The target was a four helix bundle protein from Bacillaceae.

Target sequence: MSVKEQYDRGMQEVRAFLKTETTWQDLTIEEFSEYSSLFKSLLLLSELVMREGVYPEEYLKEKLQLIYRSIKRLLF

Starting antibody Fv, numbered sequentially along each chain: VH: QVQLVQSGAEVKKPGSSVKVSCKSSGGIFRLLLISWVRQAPGQGLDWMGGIFPGLNVTAYAQKFQGRVTISADIFSNTAYMELNSLTSEDTAVYFCARLVRARNNRYFDVWGQGTTVTVSS VL: QSALTQPPAVSGTPGQRVTISCSGSDSNIGRFAVNWYQQFPGTAPKLLIYSNNKRPSVVPDRFSGSKSGTSASLAISGLQSEDEAEYYCAARDSEEITNVFGGGTQLTVL

All structures and effects here came from computational prediction, and none was confirmed by experiment.

Once heavy-chain L33Y was introduced, the antibody became a weaker binder in the prediction. The leucine in CDR-H1 had packed against target L75, whereas the tyrosine variant could not be docked with confidence. A large ring with a polar tip may have been too much for this hydrophobic spot, and leucine stayed.

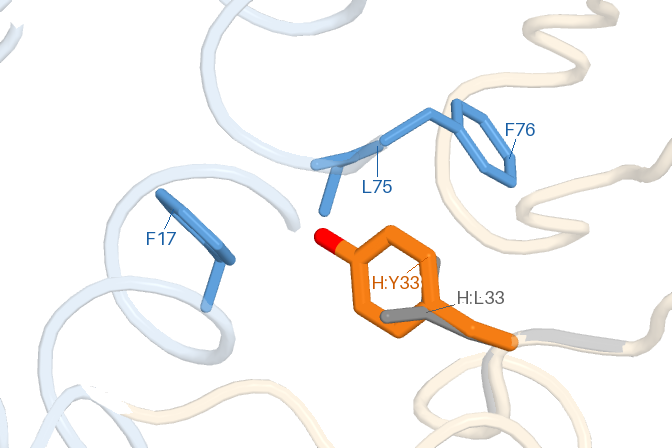
Heavy-chain L33Y overlaid on the earlier pose, with the old side chain gray, the new one orange, and target F17, L75 and F76 blue. Each close-up shows one of several predicted models, with close polar atoms joined by dashes; the text counts only contacts that most of the models share.

In the model, heavy-chain F52D, A59I and R103W together appeared to leave the antibody worse at binding. The original residues had rested on target F17 and L75, on F76, and on D26, respectively, and the variant had no reliable pose. Putting aspartate against hydrophobic residues was a plausible cost, but the changes could not be judged separately, and all were dropped.

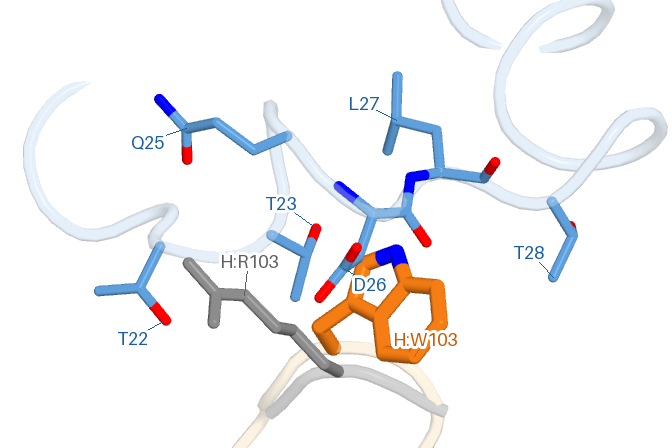
Heavy-chain R103W overlaid on the earlier pose, beside target T23, D26 and T28.

With heavy-chain V57R, the complex was predicted to be less stable. The CDR-H2 valine had lain against target K72 and L75, and the arginine version found no convincing placement. A long, positive side chain probably suited neither the lysine nor the leucine, so valine remained.

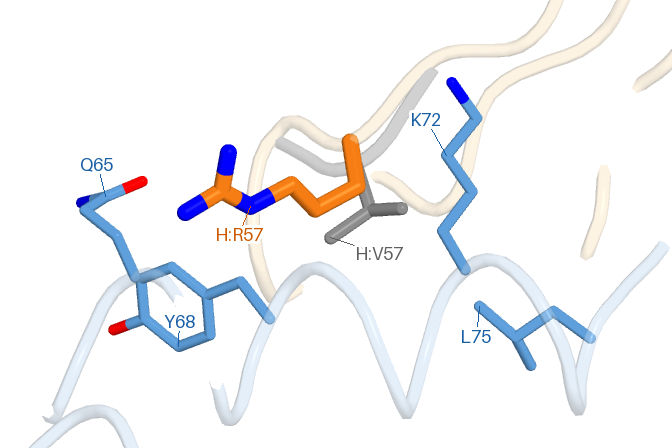
Heavy-chain V57R overlaid on the earlier pose, near target Y68, K72 and L75.

After heavy-chain F52Y, A102H and N104G, the antibody was predicted to hold the target far more tightly than the parent sequence did. Y52 kept the aromatic packing on target F17 and L75. In CDR-H3, H102 lost alanine's faint contact with target T23, while G104 only brushed T28 and E31. Elsewhere, heavy-chain W47 gained packing on target F76 and heavy-chain R101 a hydrogen bond to T20, though heavy-chain L55 left G10. Glycine may have let the loop settle better, but no single change could be credited. All three entered the parent sequence.

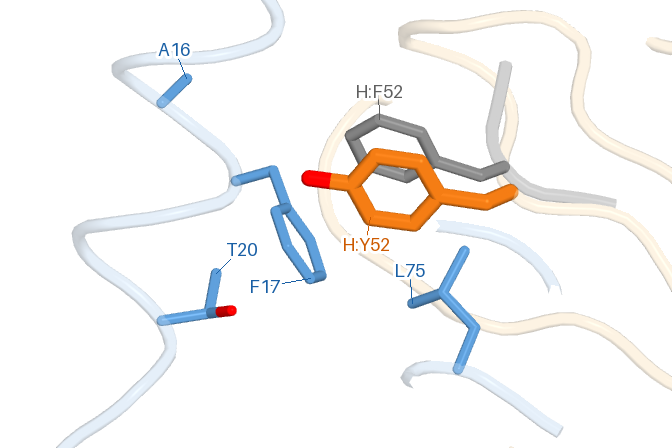
Heavy-chain F52Y with target A16, F17, T20 and L75.

The next change was heavy-chain L55F, and the predicted hold was looser. The CDR-H2 leucine had nestled among target E13, V14, Y68 and I71. Phenylalanine instead met F39, K40 and L43 as the antibody shifted, and the salt bridge from heavy-chain R30 to target E13 disappeared. The original site seemed to prefer a smaller hydrophobic side chain, and leucine was kept.

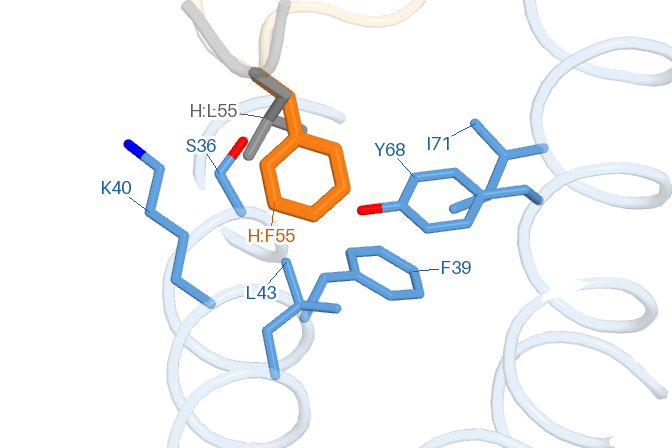
Heavy-chain L55F near target F39, K40 and L43, with the old binder overlaid on the new pose.

Once heavy-chain Y52K, L55F and A59R were introduced, the antibody became a much weaker predicted binder. No dependable pose remained. Besides repeating L55F, this variant put positive charges where tyrosine had covered target F17 and L75 and alanine had met F76. Burying charge there was probably costly, and the set was discarded.

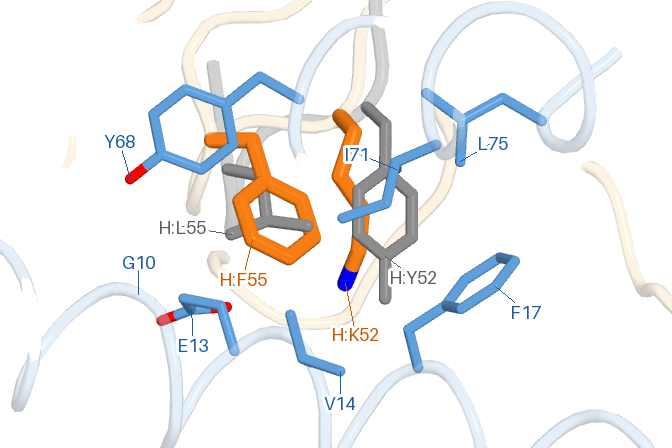
Heavy-chain L55F and Y52K with target V14, F17, I71 and L75.

In the model, heavy-chain L31I, R101Q and R106Y appeared to make binding far worse. L31 had packed on target A16. R101 had formed a salt bridge with target E21 and hydrogen bonds to T20 and the L74 backbone, while R106 had bonded to the backbone of L74 and L75. Arginine suits the exposed carbonyls at a helix end, so losing both may explain why no pose could be trusted, although L31I could have contributed. None was kept.

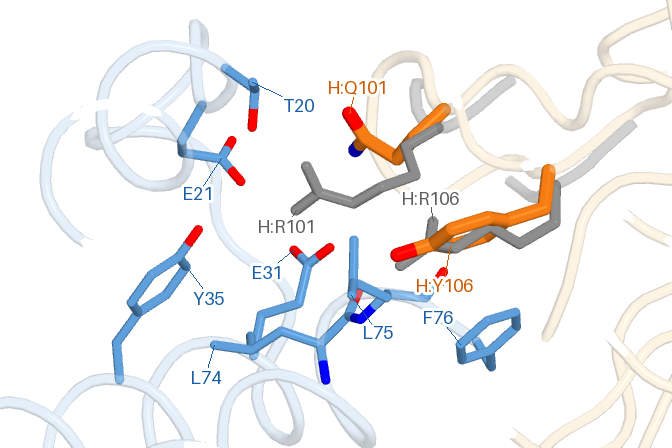
Heavy-chain R106Y and R101Q overlaid on the earlier pose, near target T20, E21, L74 and L75.

With heavy-chain I51V, the complex was expected to be about as stable as before. Both side chains only grazed target F76, so removing a methyl group apparently mattered little. The parent sequence retained isoleucine.

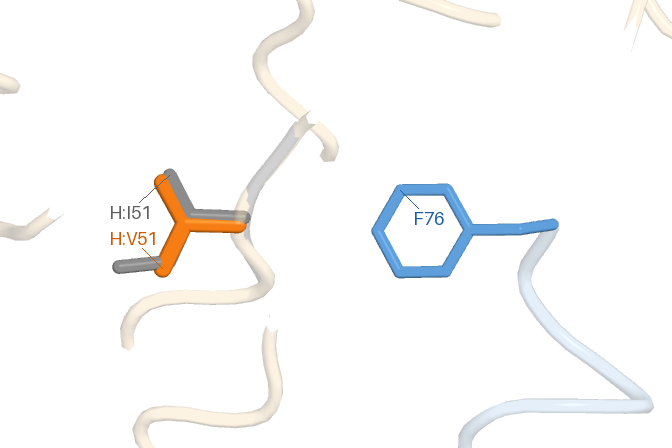
Heavy-chain I51V beside target F76.

After heavy-chain R30K, the modelled grip was looser than that of the parent sequence. Arginine had formed a salt bridge with target E13, but lysine made no lasting contact, and neighbouring heavy-chain L31 came off target A16. Charge alone was apparently insufficient, perhaps because arginine reaches farther and can engage a carboxylate through two nitrogens. R30 stayed.

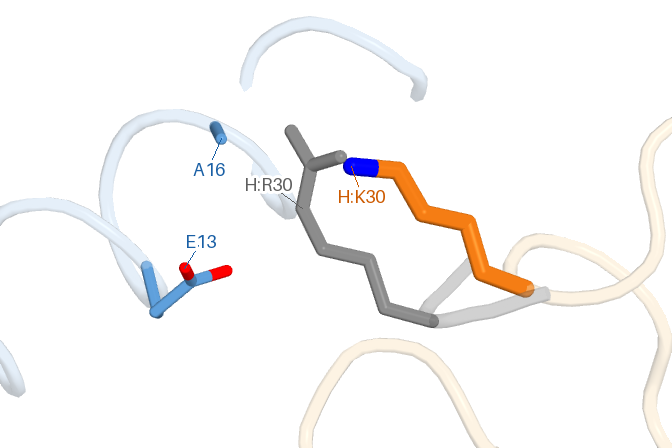
Heavy-chain R30K with target E13 and A16.

Next came heavy-chain A59V and R103N with light-chain I97H, and the predicted hold loosened. V59 reached target K72 as well as F76. N103 traded arginine's salt bridge with target D26 for packing and hydrogen bonds along the loop from E21 to L27. H97 lost isoleucine's slight touch on target F76, and heavy-chain W47 also left that ring. The new contacts may not have repaid those losses, and the variant was set aside.

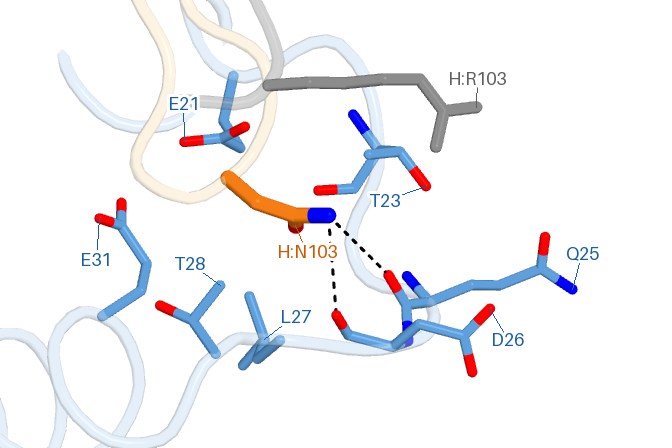
Heavy-chain R103N with target E21, T23, Q25, D26 and L27.

Once heavy-chain L55R was introduced, predicted binding became much weaker. Arginine abandoned leucine's site among target E13, V14, Y68 and I71 and hydrogen-bonded to S33 in a shifted pose, which also cost the heavy-chain contacts with E13, A16 and F76 made by R30, L31 and W47. As with phenylalanine, a larger residue seemed not to fit, and this one added charge. Leucine remained.

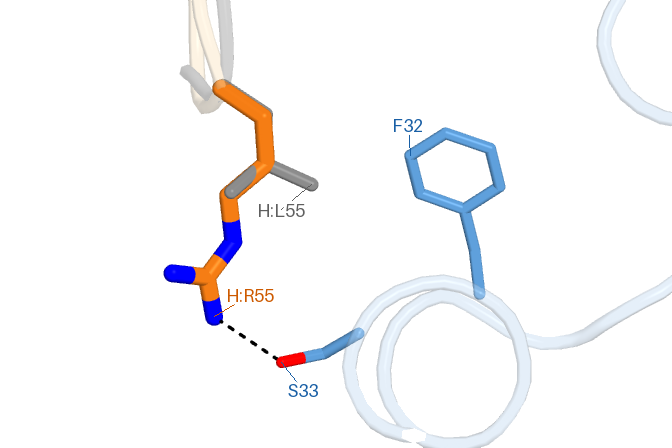
Heavy-chain L55R near target F32 and S33, with the old binder overlaid on the new pose.

In the model, light-chain F32Y appeared to leave the antibody better at binding. The CDR-L1 phenylalanine had made no consistent contact, whereas tyrosine hydrogen-bonded to target E30. The backbone of heavy-chain G104 also gained a hydrogen bond to target E31. The added hydroxyl likely gave the ring a way to engage this acidic edge, and the change joined the parent sequence.

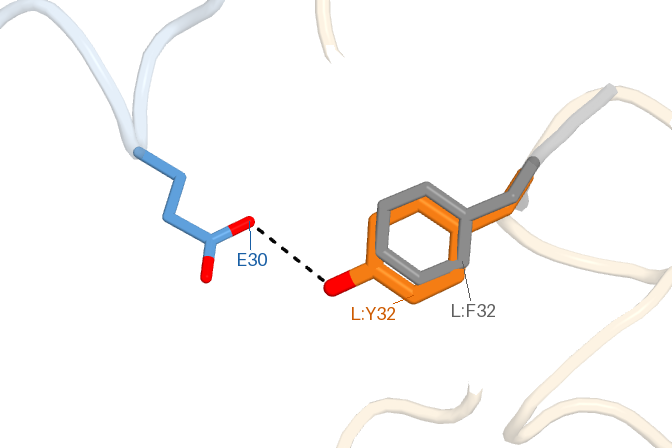
Light-chain F32Y with target E30.

With light-chain A33G, the complex was predicted to be less stable. Neither residue steadily touched the target. Light-chain R92 and I97 gained contacts around target K72 and R73, while heavy-chain R103 lost T23, so the contacts offered no clear explanation. Glycine may have loosened CDR-L1, and alanine was retained.

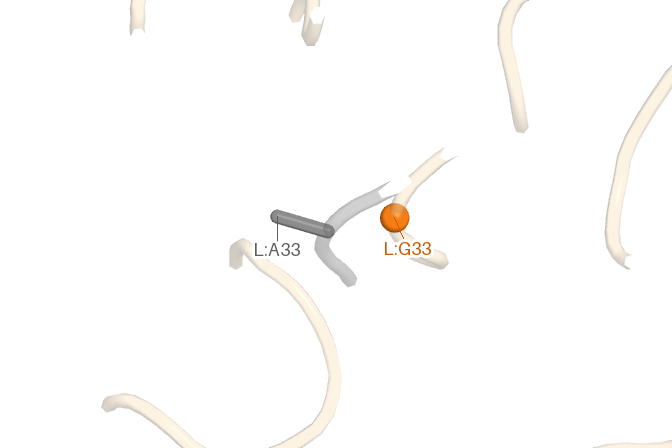
Light-chain A33G, with no target residue close enough to be drawn.

After heavy-chain R30H, L33F and G50L, the antibody was expected to hold on far more loosely than the parent sequence. Its placement became uncertain. The changes removed the arginine paired with target E13 and added bulk both at position 33, against target L75 and F76, and at position 50, close to F76. Crowding and the missing salt bridge could both have mattered, and all three were rejected.

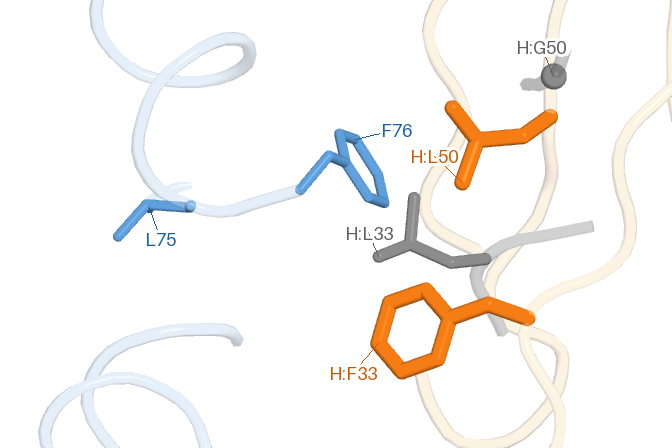
Heavy-chain L33F and G50L with target L75 and F76.

The next variant combined heavy-chain L33I and G54S with light-chain T98R, and the predicted hold was looser. I33 still packed on target L75 and F76, S54 lost glycine's marginal contact with E13, and position 98 made no regular contact either way. Heavy-chain R30 lost its salt bridge, and heavy-chain Y52 moved from target F17 to T20. That rearrangement may have caused the loss, and the combination was not kept.

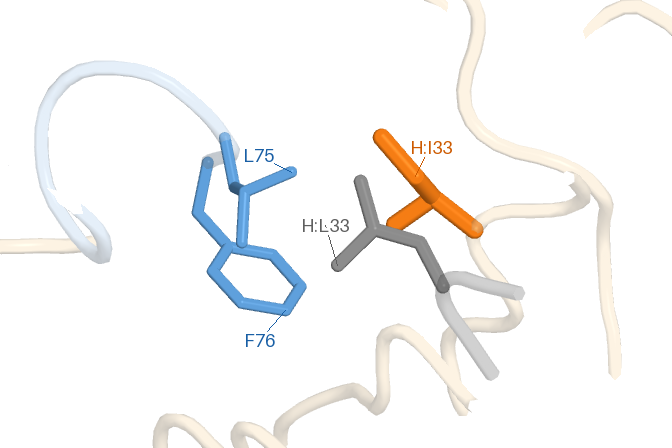
Heavy-chain L33I with target L75 and F76.

Once heavy-chain L33I was introduced alone, the antibody became a tighter predicted binder. Isoleucine covered target L75 and F76 as leucine had, while heavy-chain A59 gained K72 and heavy-chain L55 lost Y68. These small shifts did not clearly explain the gain, though branching nearer the backbone may have improved the fit without adding bulk. The change entered the parent sequence, and the previous loss now pointed to G54S, T98R or their combination.

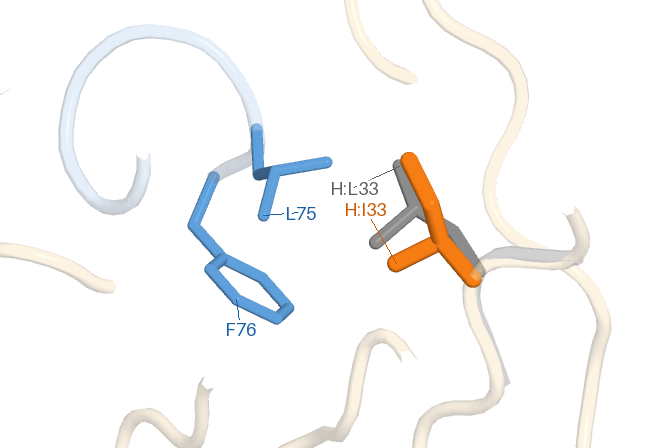
Heavy-chain L33I beside target L75 and F76.

In the model, heavy-chain A59L appeared to leave binding no better or worse. Leucine met target K72 and F76 just as alanine had, and the backbone of heavy-chain T58 picked up a hydrogen bond to K72. There seemed to be room for leucine but no reward for it, so alanine stayed.

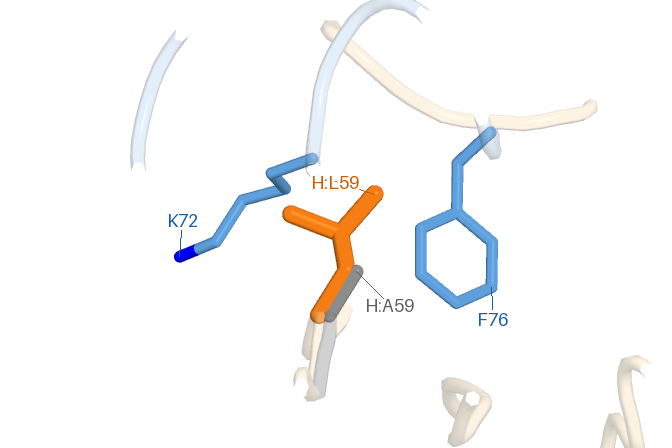
Heavy-chain A59L with target K72 and F76.

With heavy-chain G50S, the complex was predicted to be far less stable. Serine pressed on target F76, which glycine had only skimmed. Heavy-chain Y52 lost target F17, and heavy-chain R30 and L55 both lost E13. Even a small side chain probably took up space that F76 needed, disturbing the wider interface. Glycine was kept.

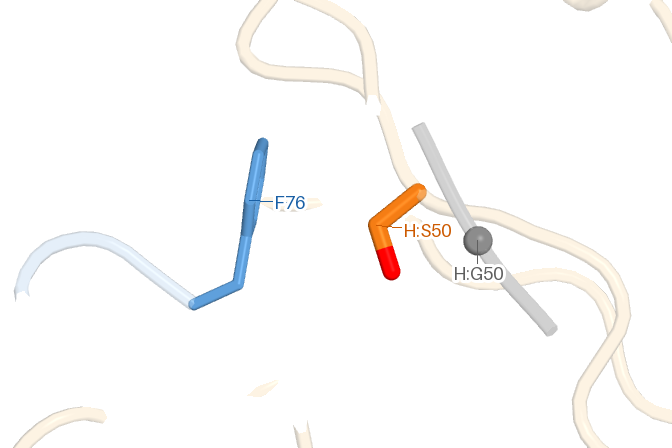
Heavy-chain G50S beside target F76.

The best design carried heavy-chain L33I, F52Y, A102H and N104G plus light-chain F32Y. It had a confidently modelled interface and was predicted to bind far better than the starting antibody.

Final sequence: VH: QVQLVQSGAEVKKPGSSVKVSCKSSGGIFRLLIISWVRQAPGQGLDWMGGIYPGLNVTAYAQKFQGRVTISADIFSNTAYMELNSLTSEDTAVYFCARLVRHRGNRYFDVWGQGTTVTVSS VL: QSALTQPPAVSGTPGQRVTISCSGSDSNIGRYAVNWYQQFPGTAPKLLIYSNNKRPSVVPDRFSGSKSGTSASLAISGLQSEDEAEYYCAARDSEEITNVFGGGTQLTVL

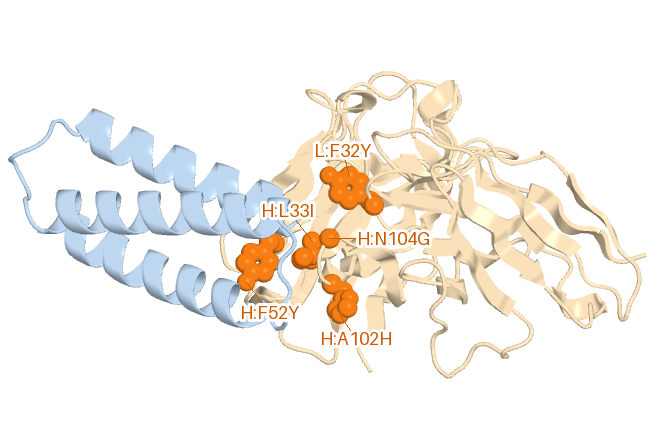
The whole final complex, with the target pale blue, the binder pale orange, and side chains that differ from the start as orange spheres.

Overall, the predictions favored a close hydrophobic fit around target F17, L75 and F76. On the heavy chain, that meant isoleucine at 33, an aromatic ring at 52, valine at 57, leucine at 99, alanine or leucine at 59, and glycine at 50 to leave room. Heavy-chain leucines at 31 and 55 extended the surface to target A16, V14 and I71.

Around that core, the predictions favored heavy-chain arginines: R30 for target E13, R101 for T20 and E21, R103 for D26, and R101 and R106 for the backbone at L74 and L75, though only R30 was tested alone. Light-chain Y32 supplied a hydrogen bond to target E30. The things to avoid were aromatic bulk at heavy-chain 33 or 55, charge in the hydrophobic core, a side chain at heavy-chain 50, glycine at light-chain 33, and new contacts gained at the expense of the E13 salt bridge.